A nanobody against archaeal ribosomal protein L22

The surface this nanobody covers is made of two helical stretches and the loops beside them, where polar and charged side chains mix with leucines and phenylalanines. It belongs to 60S ribosomal protein L22 from a Nitrososphaerales archaeon. Every structure and every effect on binding here is computed, not measured.

The target sequence: MKKAEDGLITIKMNELKDLTQNLASFLKERVGVEASVQDDKVMVSKGGRSEMTARRLKVYLKRFLYLQGLRRKYRVLVKGGEMNLVKLKEEVKVS

The starting nanobody: QVKLEESGGGLVQAGGSLRLSCAASGRTFLILVMGWFRQTPGKERELVAAIRFIDGSTHYADSVKGRFTISRDNAKSTVYLQMNSLKPEDTAVYYCAAGRDFDDFRYWGPGTQVTVSS

Numbering runs sequentially along each chain, without an antibody scheme. Replacements are always in the binder, and each mutant is built on and compared with the baseline, the best design so far.

We begin with F29K, I54M and R100F. In CDR1, Phe29 lies against target Asn22, Ser25, Phe26, Glu29, Arg30 and Leu67. In CDR2, Ile54 rests on target Leu19 and Leu70, and in CDR3, Arg100 hydrogen-bonds to the backbone of target Leu67. The predicted effect is strongly negative, and no reliable binding mode emerges. Putting a charge in place of a well-surrounded ring may be costly, but the three changes cannot be separated.

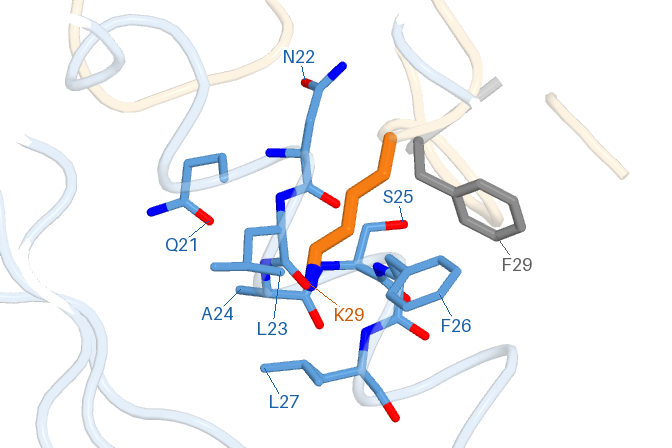
F29K laid onto the baseline pose near target Asn22, Ser25 and Phe26, with the old side chain gray, the new one orange and target residues blue. In every panel, a dashed line is a polar contact in that particular model; the description keeps to bonds found in a majority of the models.

G26R changes a CDR1 glycine that only grazes target Ser25 and Glu29. This mutant is a poorer predicted binder. Arginine might have paired with the glutamate, but its placement is uncertain and the contacts offer no explanation.

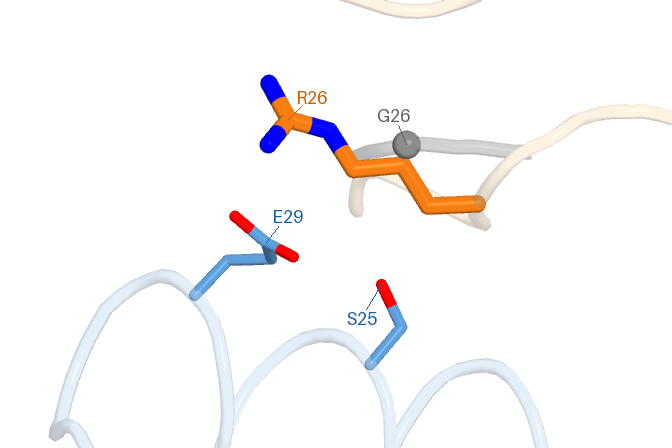
G26R laid onto the baseline pose beside target Ser25 and Glu29.

Next come T28N, F29N and R100L. Thr28 in CDR1 hydrogen-bonds to target Ser25 through both side chain and backbone, Phe29 sits against the helices, and Arg100 reaches target Leu67. We get a much poorer predicted binder with no dependable pose. Asparagine probably cannot fill the ring's space, and a leucine side chain cannot make arginine's hydrogen bond.

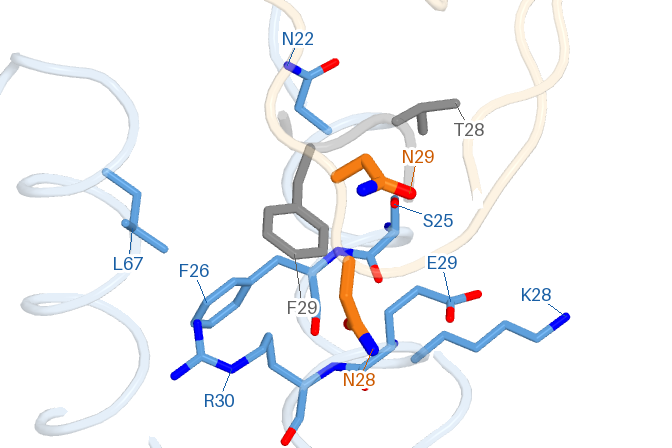
F29N and T28N laid onto the baseline pose near target Ser25, Phe26 and Leu67.

Now take G26H with L32R, replacing the lightly touching glycine and a CDR1 leucine that leans on target Gln68. The predicted effect is strongly negative. With no trustworthy pose, we cannot say which replacement is responsible.

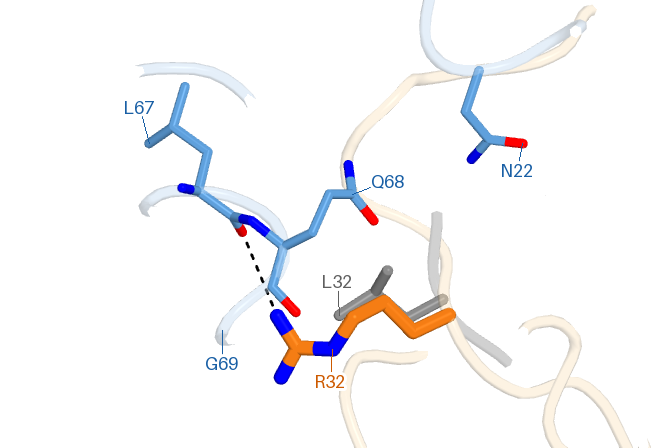
L32R near target Leu67, Gln68 and Gly69.

F53D and I54A both alter CDR2, where Phe53 brushes target Asp18 and Asn22 and Ile54 covers the two target leucines. The result is a far poorer predicted binder whose position is unresolved. Aspartate may be repelled by target Asp18, and alanine may leave the leucines exposed.

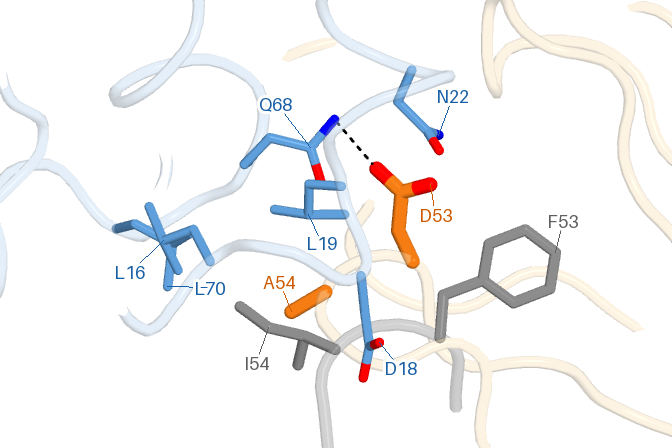
I54A and F53D near target Asp18, Leu19 and Leu70.

T28N by itself replaces the threonine bonded to target Ser25. Its predicted effect is large and negative, again without a settled pose. Asparagine can also hydrogen-bond, so polarity is evidently not enough; threonine's branched shape and methyl group may matter.

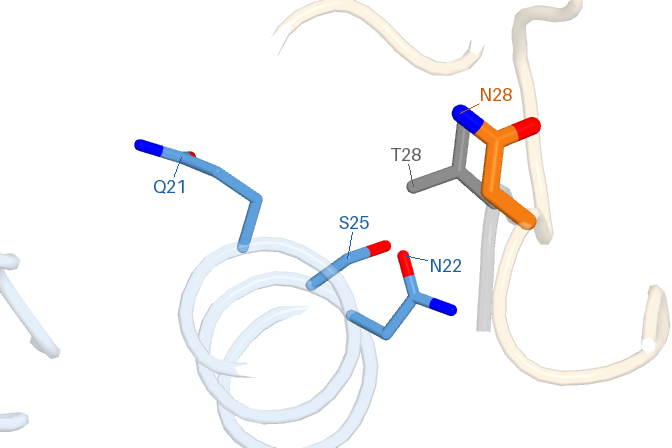
T28N beside target Gln21, Asn22 and Ser25.

The following mutant combines G26H, T28I and L32R, changing the glycine near target Glu29, the threonine on target Ser25 and the leucine on target Gln68. It is a better predicted binder and becomes the baseline. Ile28 nestles against target Gln21, Asn22 and Ser25, with backbone hydrogen bonds to the last two. Arg32 keeps the contact with target Gln68 and bonds to the backbone of target Leu67, while His26 hardly touches anything. Since G26H and L32R fared badly without it, T28I makes the difference in this combination, probably by keeping threonine's branching while covering more of the helix.

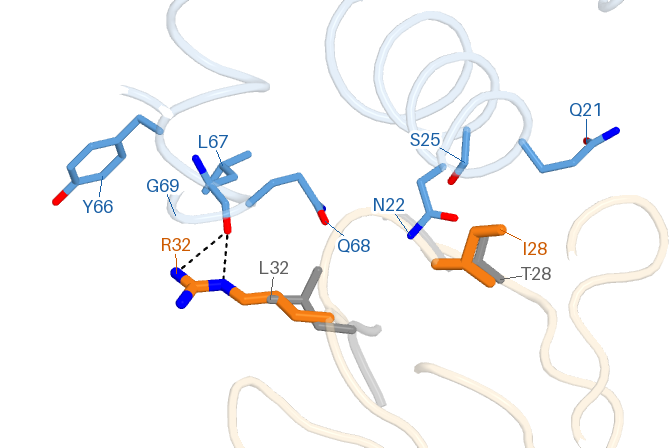
T28I and L32R with target Gln21, Asn22, Ser25, Leu67 and Gln68.

F29L replaces the ring that now contacts target Ser25, Phe26 and Arg30. The predicted effect is strongly negative, and no clear pose remains. Leucine is hydrophobic too, which suggests the site needs a broad, flat side chain.

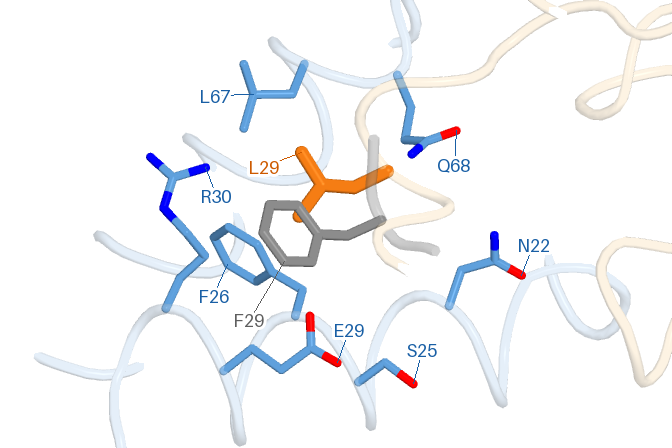
F29L near target Ser25, Phe26 and Arg30.

Consider I28V, R32L and F53D. Ile28 lies along the first target helix, Arg32 holds target Leu67 and Gln68, and Phe53 now touches target Leu19. This is a much poorer predicted binder that cannot be placed with confidence. Valine offers less surface, leucine lacks arginine's hydrogen bonding, and aspartate brings charge to a leucine contact; any could contribute.

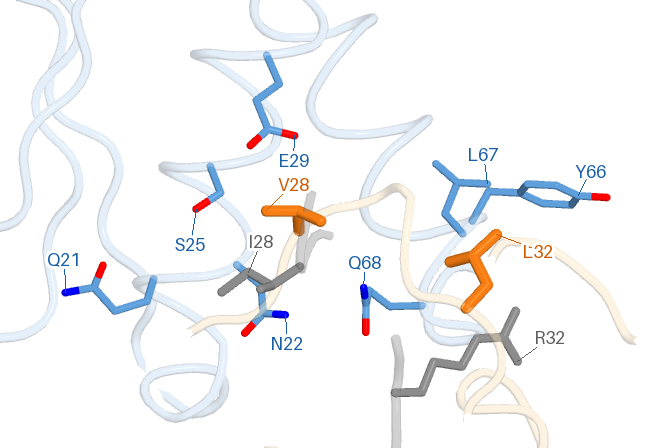
I28V and R32L near target Asn22, Ser25, Leu67 and Gln68.

F29I again replaces the phenylalanine on target Ser25, Phe26 and Arg30. Here the predicted effect is sharply negative, with no convincing pose. As with leucine, an aliphatic group seems unable to stand in for the ring.

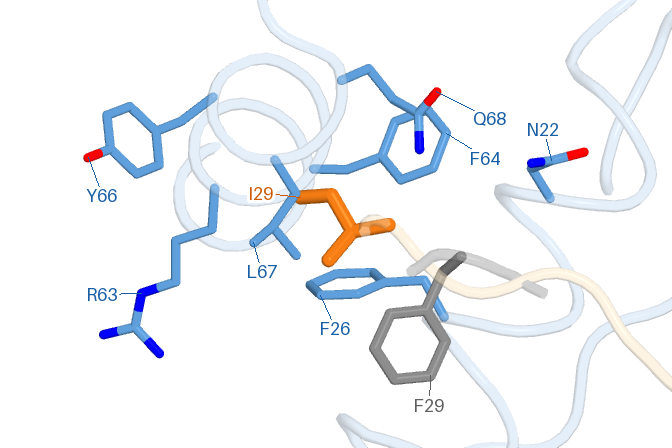
F29I laid onto the baseline pose near target Phe26, Leu67 and Gln68.

I54V removes one carbon from a side chain now touching target Leu16, Leu19 and Leu70. The predicted effect is positive, and we carry Val54 forward. It keeps target Leu19 and Leu70 but loses Leu16. The smaller group may sit more comfortably, though the contacts alone do not explain the gain.

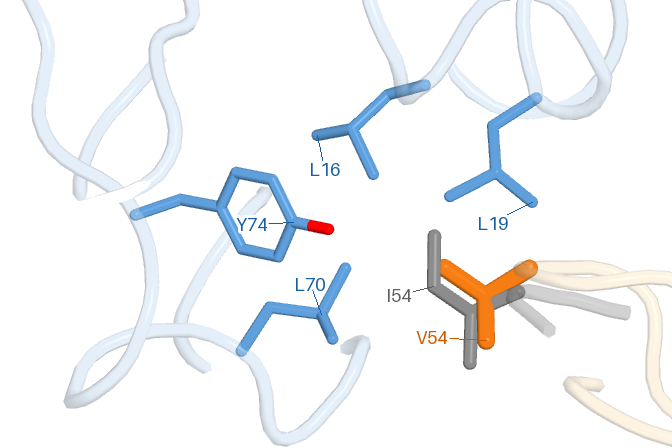
I54V among target Leu16, Leu19 and Leu70.

I28L comes with I31E. Ile28 covers target Gln21, Asn22 and Ser25, and Ile31 in CDR1 bonds to target Asn22 through its backbone. Together they give a far poorer predicted binder with an uncertain pose. Shifting the branch point at 28 or adding charge at 31 could unsettle the loop.

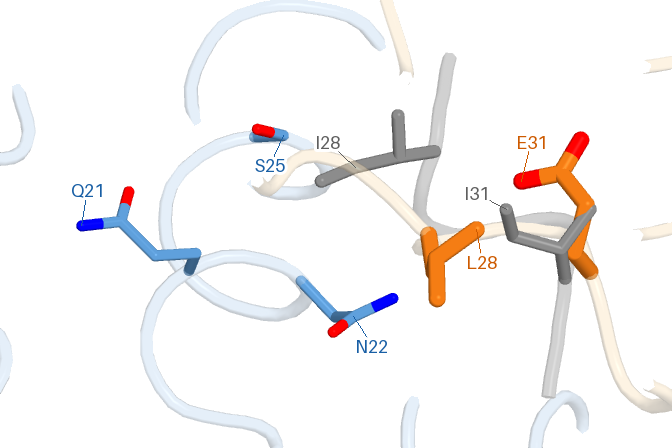
I28L and I31E near target Gln21, Asn22 and Ser25.

V54T swaps a methyl for a hydroxyl where valine meets target Leu19 and Leu70. The predicted effect is strongly negative. Thr54 retains only target Leu70, and neighboring Phe53 loses its contact with target Asn22. The shape is nearly unchanged, so the likely problem is too little nonpolar surface to cover both leucines.

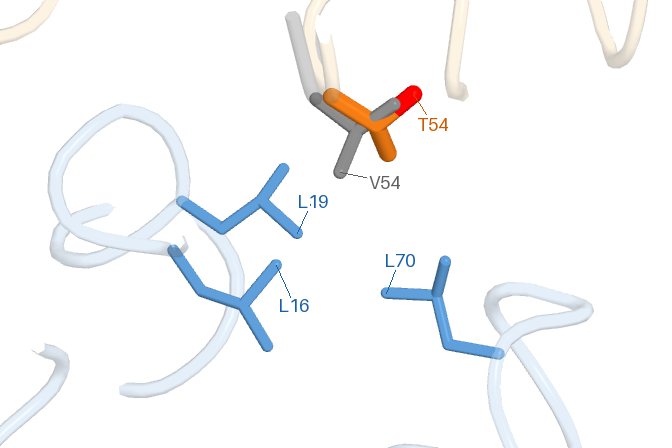
V54T beside target Leu16, Leu19 and Leu70.

With H26K and F29W, we replace a histidine skimming target Glu29 and the phenylalanine on target Ser25, Phe26, Arg30 and Leu67. The mutant is a poorer predicted binder. Lys26 remains peripheral, while Trp29 gains target Glu29 and loses Leu67. A larger ring seems to preserve the pose but may bridge the helices less well, although the lysine could share the cost.

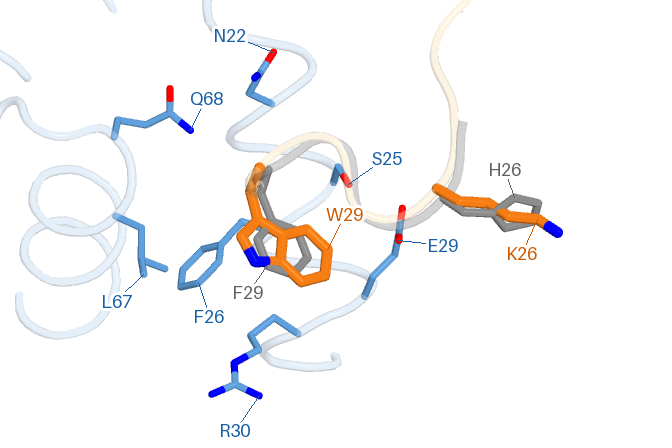
F29W and H26K near target Phe26, Glu29, Arg30 and Leu67.

Then we have H26G, R32L and G56R. His26 skims target Glu29, Arg32 bonds to the backbones of target Leu67 and Gln68, and Gly56 in CDR2 has no lasting contact. The predicted effect is about neutral, so the baseline stays. Leu32 still touches target Gln68 but loses the hydrogen bonds. Arg56 forms a salt bridge with target Asp18, yet sits near the like-charged target Lys17. Gains and losses may cancel, and neither His26 nor Arg32 appears indispensable.

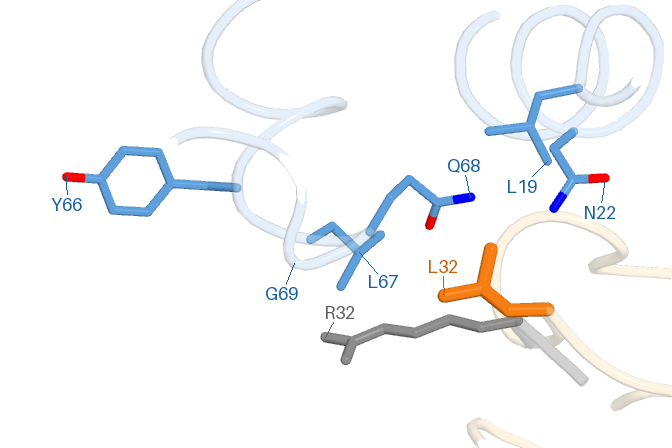
R32L beside target Leu67 and Gln68.

F53W and V54H replace the phenylalanine on target Leu19 and Asn22 and the valine on target Leu19 and Leu70. The predicted effect is positive, and both are kept. Trp53 touches the target only lightly, while His54 contacts both leucines, perhaps because its ring offers a face that threonine lacks. In the binder's framework, Arg72 regains a salt bridge with target Asp18, and Asn74 bonds to that residue's backbone. The gain may come from this reseating, and neither replacement can take the credit alone.

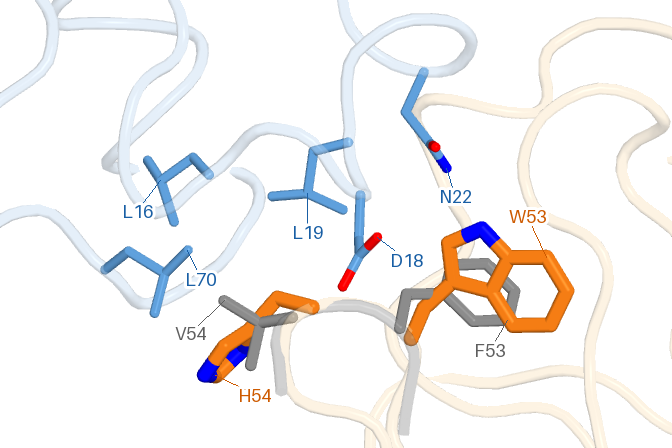
V54H and F53W near target Asp18, Leu19, Asn22 and Leu70.

That is the best design overall, a far better predicted binder than the start, with a confidently modelled interface. It carries G26H, T28I, L32R, F53W and I54H.

The final sequence: QVKLEESGGGLVQAGGSLRLSCAASHRIFLIRVMGWFRQTPGKERELVAAIRWHDGSTHYADSVKGRFTISRDNAKSTVYLQMNSLKPEDTAVYYCAAGRDFDDFRYWGPGTQVTVSS

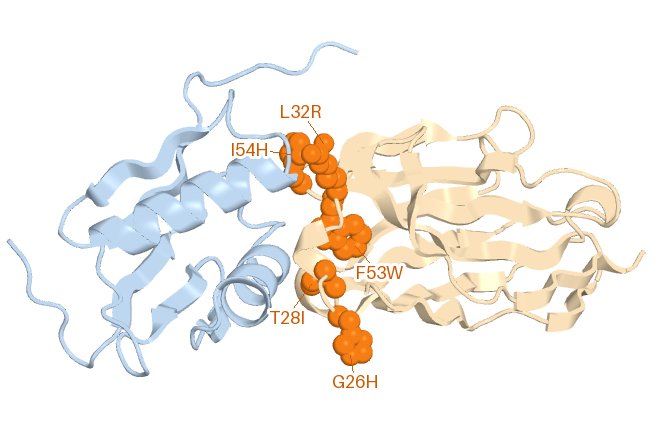
The final complex, with the target pale blue, the binder pale orange and side chains that differ from the start as orange spheres.

So what does this target want? The predictions favor a CDR1 that fits closely against its helices, with isoleucine at binder position 28 over target Gln21, Asn22 and Ser25, and phenylalanine at 29 spanning target Phe26, Arg30 and Leu67. Binder position 32 should contact target Gln68, with arginine or leucine depending on the other residues. Binder position 54 should cover both target Leu19 and Leu70, using valine or, alongside Trp53, histidine. Framework Arg72 and Asn74 hold target Asp18, though neither was varied.

The predictions argue against asparagine at binder position 28, nonaromatic side chains at 29, threonine at 54 and arginine at 26. Aspartate at 53 and glutamate at 31 are also suspect, but appeared only with other changes. Above all, the models favor matching shape, since even one hydrophobic residue in place of another can upset this interface.